The target was 50S ribosomal protein L6 from Archaea.

Target sequence: MKIMEEIELPEGFEASFEDGILTVGDGNQELEKKMDNSLIEVEVKDNKVQFTPLRDKRDVKSIAGAYRGHTQNMIEGLQNEYVYEMKGVYAHFPMTVKKQGDEVHIENFMGEREPRRAQIMDGVDVQVNGEDLEISGPDKEKVSQTAARIEQICSKGNRDPRTFQDGVYITKKNGGGQ

Starting minibinder sequence: SEELRERLRRLRAFLARLEKNLARLQSELAANAGDPSEAARLRRKIRRVRDMIARSIEKIRKVEAQM

Computed backbone of the complex, before any changes:
Amino acid sequence: MKIMEEIELPEGFEASFEDGILTVGDGNQELEKKMDNSLIEVEVKDNKVQFTPLRDKRDVKSIAGAYRGHTQNMIEGLQNEYVYEMKGVYAHFPMTVKKQGDEVHIENFMGEREPRRAQIMDGVDVQVNGEDLEISGPDKEKVSQTAARIEQICSKGNRDPRTFQDGVYITKKNGGGQ
Amino acid sequence: SEELRERLRRLRAFLARLEKNLARLQSELAANAGDPSEAARLRRKIRRVRDMIARSIEKIRKVEAQM
């Protein structure tokens, strides 16, 4: 029995698989994902992308399913950008959140003199309005990782949550297929 | 049929966007010719966009054959 994962490219989309990299594009921009597992055959054929596990094993079949899922995310993100909403929360030290170049800076976090800094992934946009942030882009993984970096730089140290609640937290995840 | 004409119109619009994107990438490559790392990255992007153009042209030809 042949178990093959596949996804149909909607109208206005095209794909290319070369050198172990799947590229999906809508004519204006492209997203890329490394899909070079030697036990998964990736093929762009007509209006479909096909992912064939070369072994009848659960873990290999799961990788093929993950590749299909990543491809779906790329299509959905190009159709409707992913937008993660975040909010700065503090008790006693009013923080200032700023975008500076390719970084998000969090100033006066817990009264610290040095700002905490998180790198923004390439192709991801950050909008700051007071204590609210929007992290957006067509690439779900990059939007998610940028938001996670911002959240993580405020969760340093061995601290009791009932004592230290300050941070910048993801409050909503929007876009793509919703 | 009218469905095929509408699909053909959309396919041609998509191809036009890809060709515009290719032109932009080629201009960007020319501007970055002195940076070998960036030039290599842009050449890979250009190759992939050209592959998409070829597939789009093939789709257009298939629709035209049905008319």

All structures and outcomes here were computed predictions, and none was measured in a laboratory.

## Candidate 1

Swapping R to Q at binder position 10 and S to G at 37 gave a predicted loss. Neither this candidate nor its parent, the starting design, could be placed reliably on the target, so contacts offered no explanation.

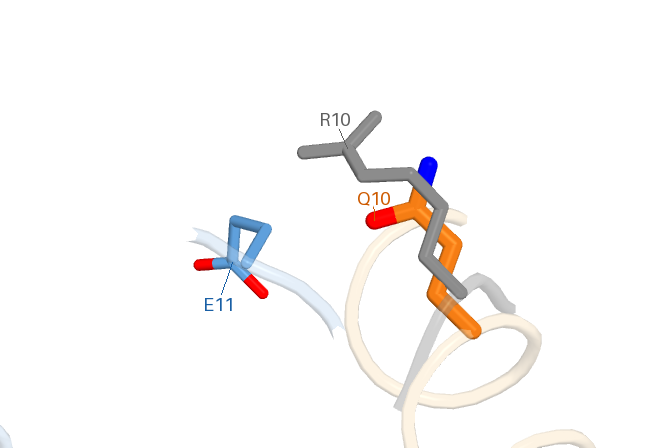
R to Q at position 10, with the old side chain in gray, the new one in orange and target E11 in blue. Each close-up shows one of several predicted models, with close polar atoms joined by dashes; the text counts only contacts that most of the models share.

## Candidate 2

A predicted loss followed E to R at position 38 and M to L at 52. Both swaps lay in helix 2, and the binder's placement remained too uncertain to interpret.

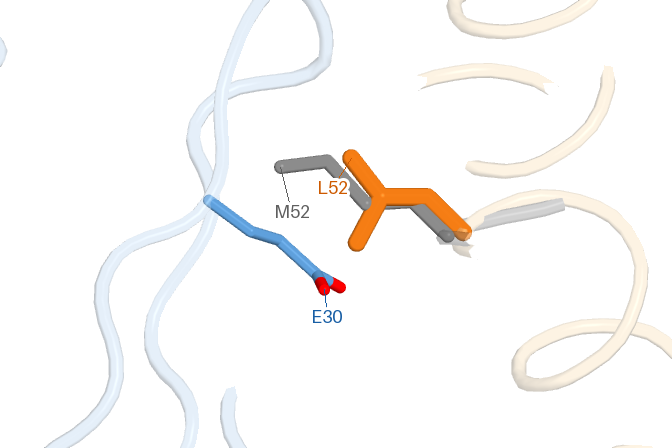
M to L at position 52 with target E30, the parent overlaid on the candidate's pose.

## Candidate 3

R to Q at position 10, R to A at 55 and K to E at 62 produced a predicted loss. Removing positive charge may have suited this acidic target poorly, but no dependable structure supported that reading.

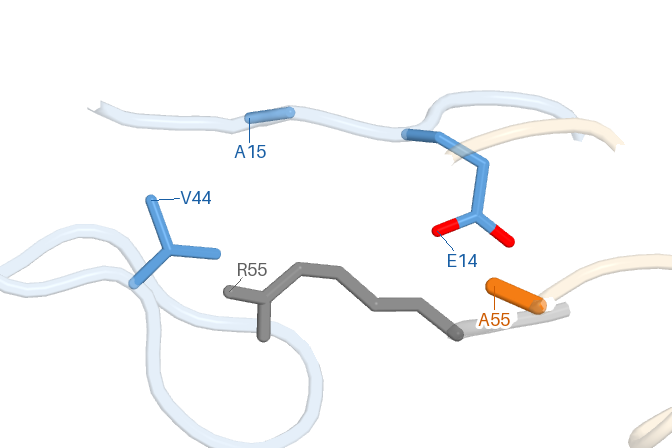
R to A at position 55, with target E14, A15 and V44.

## Candidate 4

With R to Q at position 7, R to K at 55 and S to N at 56, the result was a predicted loss. There were again no trustworthy contacts, and the starting design remained the parent.

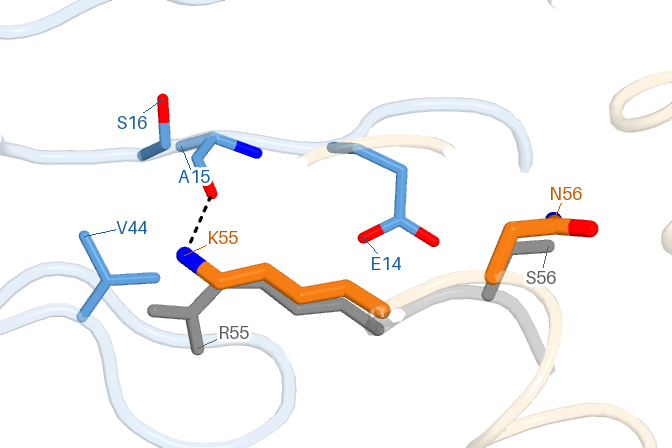
R to K at position 55 and S to N at 56, with target E14, A15, S16 and V44.

## Candidate 5

R to Q at position 10, M to L at 52 and R to A at 55 brought a large predicted gain. The binder now had a credible placement. In helix 2, L52 rested against target strand residues E14, A15 and T23, and A55 against target E14. In helix 1, Q10 grazed target E11.

A branched leucine beside a small alanine plausibly let the helix lie close to the strands. Each swap had already appeared in a losing candidate, however, and none could be credited alone. All three passed into the new parent.

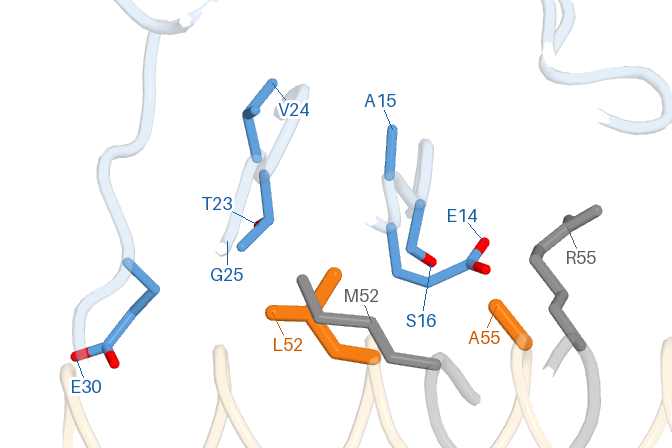
M to L at position 52 and R to A at 55, with target residues including E14, A15 and T23.

## Candidate 6

L to A at position 18 and A to R at 30, both in helix 1, yielded a large predicted gain. L18 had pressed against target G27, which A18 only brushed, while position 30 made no lasting contact before or after.

Binder R17 gained hydrogen bonds to the backbone of target G12 and D26, although binder F14 left G12 and binder D51 lost a backbone hydrogen bond to target S16. The smaller residue at 18 may have let the helix settle against the target's loops. Both swaps were carried forward.

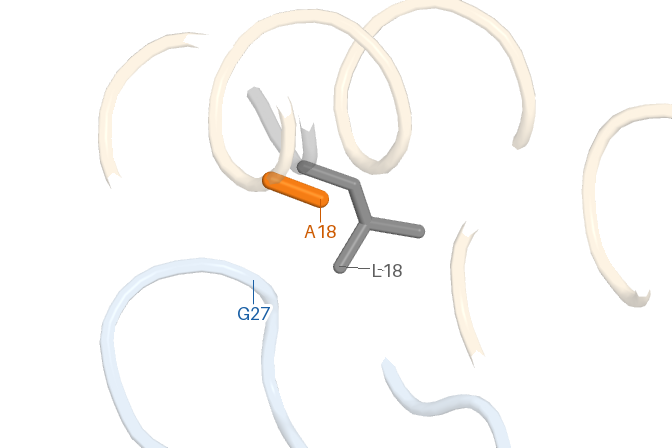
L to A at position 18, with target G27.

## Candidate 7

D to K at position 51 and K to E at 62 gave a predicted gain. Like the aspartate before it, K51 lay against target E18, so the reversal probably relieved charge repulsion, though no salt bridge appeared. Position 62 had no steady partner in either form.

Elsewhere, binder R7 gained a salt bridge with target E14, and binder F14 and N21 settled onto target G25 and N28. Some contacts lapsed, including the bridge from binder R41 to target D122. This candidate became the parent.

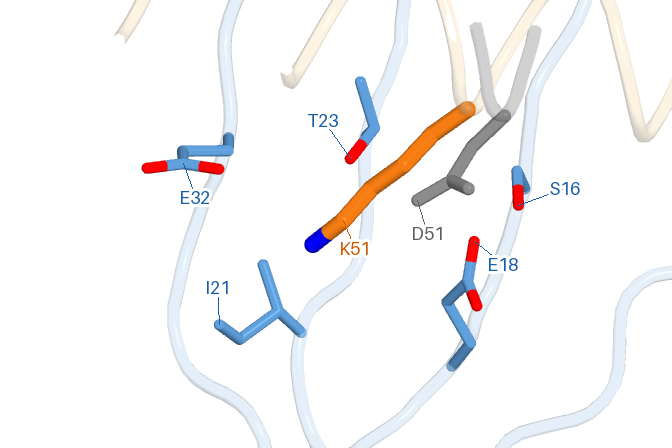
D to K at position 51, with target S16, E18, I21, T23 and E32.

## Candidate 8

R to Y at position 7, R to L at 17 and S to N at 56 caused a large predicted loss. Y7 reached the backbone of target D46 but could not replace arginine's salt bridges to target E14 and D46. L17 still touched target G27, yet its side chain had no donor for the backbone of G12 and D26. N56 made fuller contact with target E14. The missing arginine bonds were the likeliest cause.

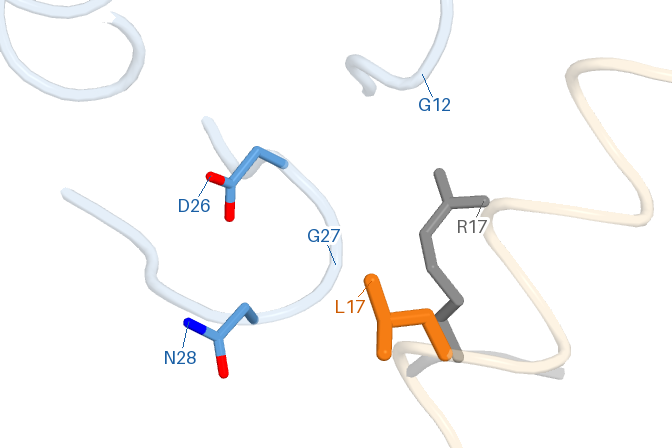
R to L at position 17, with target G12, D26, G27 and N28.

## Candidate 9

Swapping A to N at position 18, N to T at 21 and K to L at 59 led to a large predicted loss, and the placement became unreliable. In the parent, K59 had formed a salt bridge with target E14 and hydrogen bonds to the backbone of A15 and D46, all beyond a leucine side chain. Changing A18 beside target G27, or N21 with its bond to the target N28 backbone, may also have mattered.

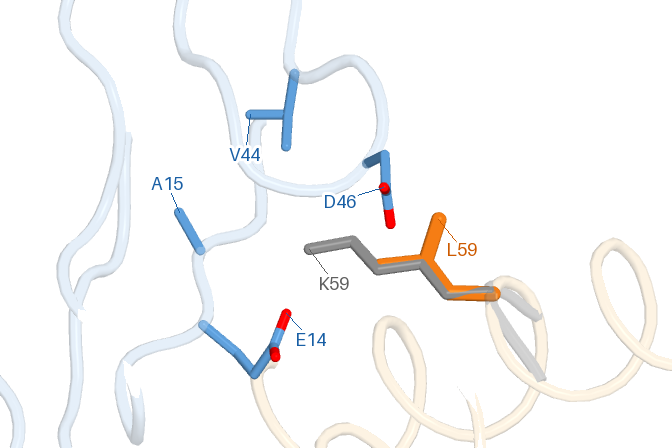
K to L at position 59, overlaid on the parent's pose, with target E14, A15, V44 and D46.

## Candidate 10

F to K at position 14 and V to L at 49 resulted in a large predicted loss, leaving no well-defined complex. Binder F14 had spread across target F13, E14 and G25 through G27, and V49 had touched target E30. Glycines leave backbone exposed for a flat ring to cover, which a flexible, charged lysine would presumably do poorly.

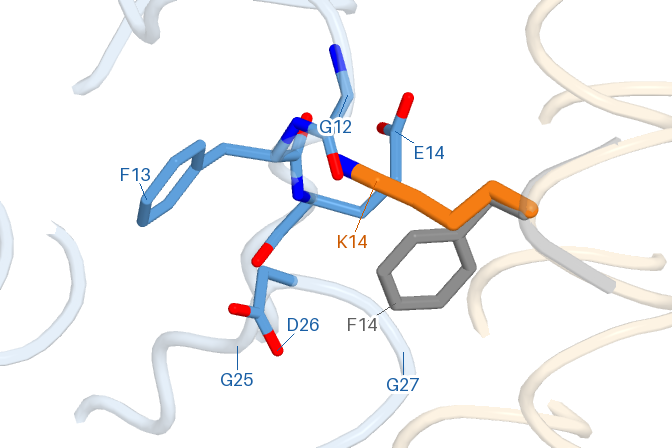
F to K at position 14, overlaid on the parent's pose, with target G12 through E14 and G25 through G27.

## Candidate 11

R to Y at position 7, F to L at 14 and A to L at 18 gave a large predicted loss. The new contacts could not be trusted. Judging from the parent, the swaps removed R7's salt bridges and F14's ring while restoring bulk beside target G27, and any of these could have contributed.

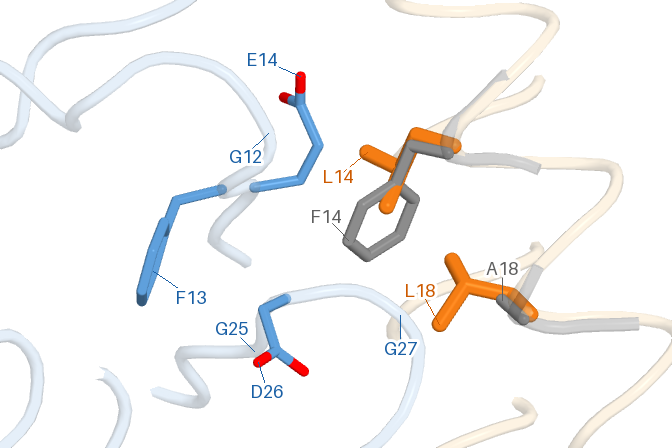
F to L at position 14 and A to L at 18, overlaid on the parent's pose, with target G12 through E14 and G25 through G27.

## Candidate 12

For R to Y at position 7, N to T at 21 and S to P at 56, the outcome was a predicted loss. Y7 lacked arginine's salt bridges and merely skimmed target N47. T21 hydrogen-bonded to the backbone of target G27 instead of N28. P56 leaned on target E14, but proline lacks a backbone NH and may have strained helix 2.

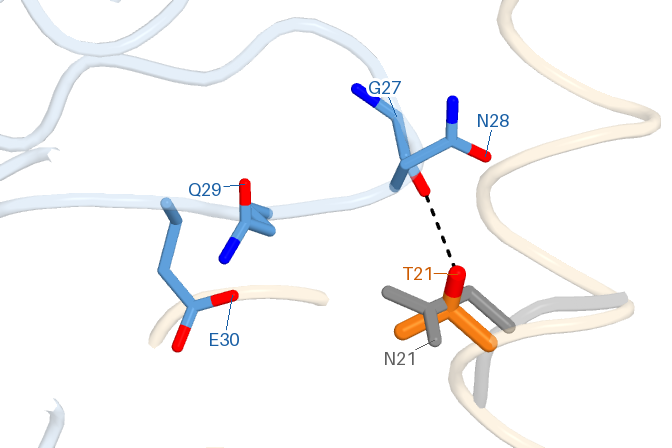
N to T at position 21, with target G27 through E30.

## Candidate 13

E to D at position 6, R to I at 41 and K to R at 59 left the prediction essentially unchanged. D6 no longer held a like charge near target E11, and I41 touched target D122 as arginine had. R59 reproduced lysine's bonds to target E14, A15 and D46, suggesting that either cation could serve. The parent was retained.

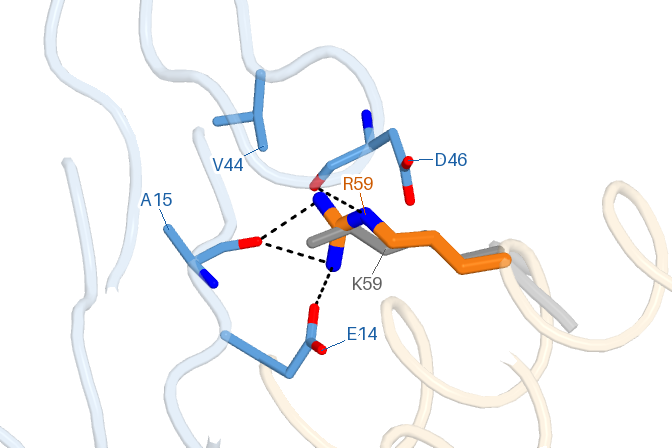
K to R at position 59, with target E14, A15, V44 and D46.

## Candidate 14

N to H at position 21 and R to K at 41 ended in a predicted loss. Local contacts did not explain it: H21 kept the bond to the target N28 backbone and added one to E30, while K41 stayed against target D122. Farther away, binder R7 and R44 lost their salt bridges, perhaps outweighing a new one between binder K51 and target E18.

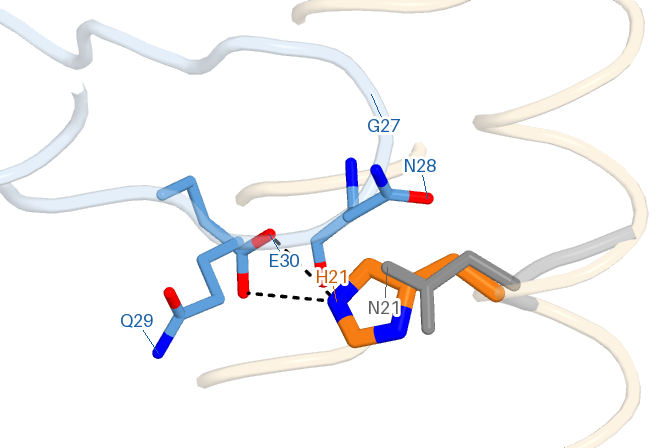
N to H at position 21, with target G27 through E30.

## Candidate 15

Q to R at position 10, K to H at 51 and L to M at 52 produced a large predicted loss. R10 stayed against target E11, and M52 touched target E14 as well as A15 and T23, but H51 lost contact with target E18. Binder R7 also lost its bridge to target D46, and A55 left target S16. Less positive charge at 51 or an altered fit at 52 may have shifted the binder.

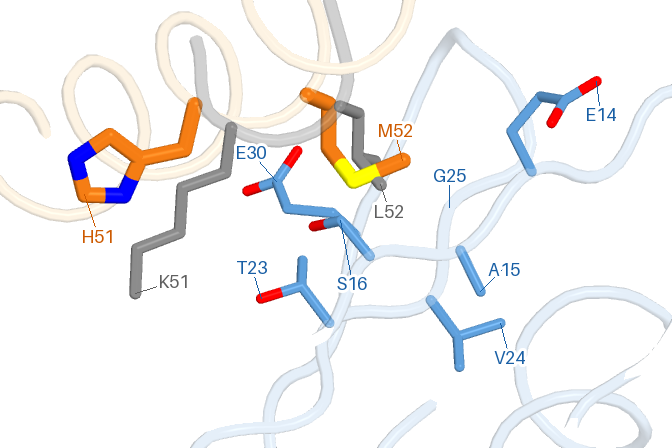
L to M at position 52 and K to H at 51, with target residues including E14, A15, S16 and T23.

## What the predictions favored

The best design was candidate 7, a large predicted gain over the start with a confidently modelled interface. It carried Q10, A18, R30, K51, L52, A55 and E62.

Final sequence: SEELRERLRQLRAFLARAEKNLARLQSELRANAGDPSEAARLRRKIRRVRKLIAASIEKIREVEAQM

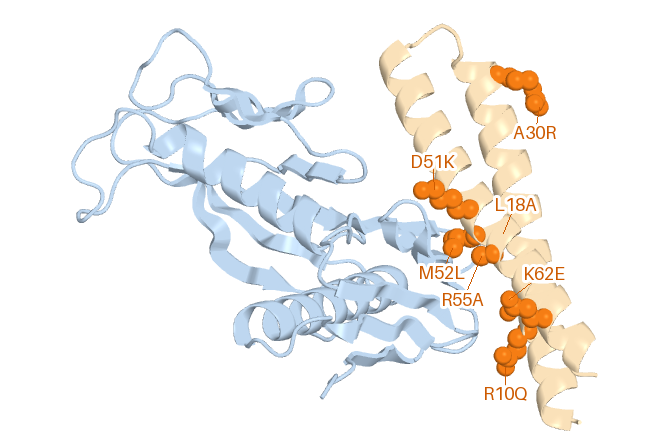
The final complex, with the target pale blue, the binder pale orange and side chains that differ from the start as orange spheres.

Because swaps always came in groups, the preferences at single positions remained inferences. On binder helix 1, the predictions favored arginine at 7 for target E14 and D46, an aromatic ring at 14 over the glycine-rich patch, hydrogen-bond donors at 17 and 21 for the loop backbones, and a small residue at 18.

On helix 2, they favored leucine at 52 and alanine at 55 against the strands, flanked by positive charge. Binder R44, K45, R47 and R48 paired with the acids at target D122, E30 and E32, K51 lay beside target E18, and lysine or arginine at 59 engaged target E14 and nearby backbone. The predictions argued against uncharged replacements at 7, 17 or 59, removing the ring at 14 and adding bulk at 18.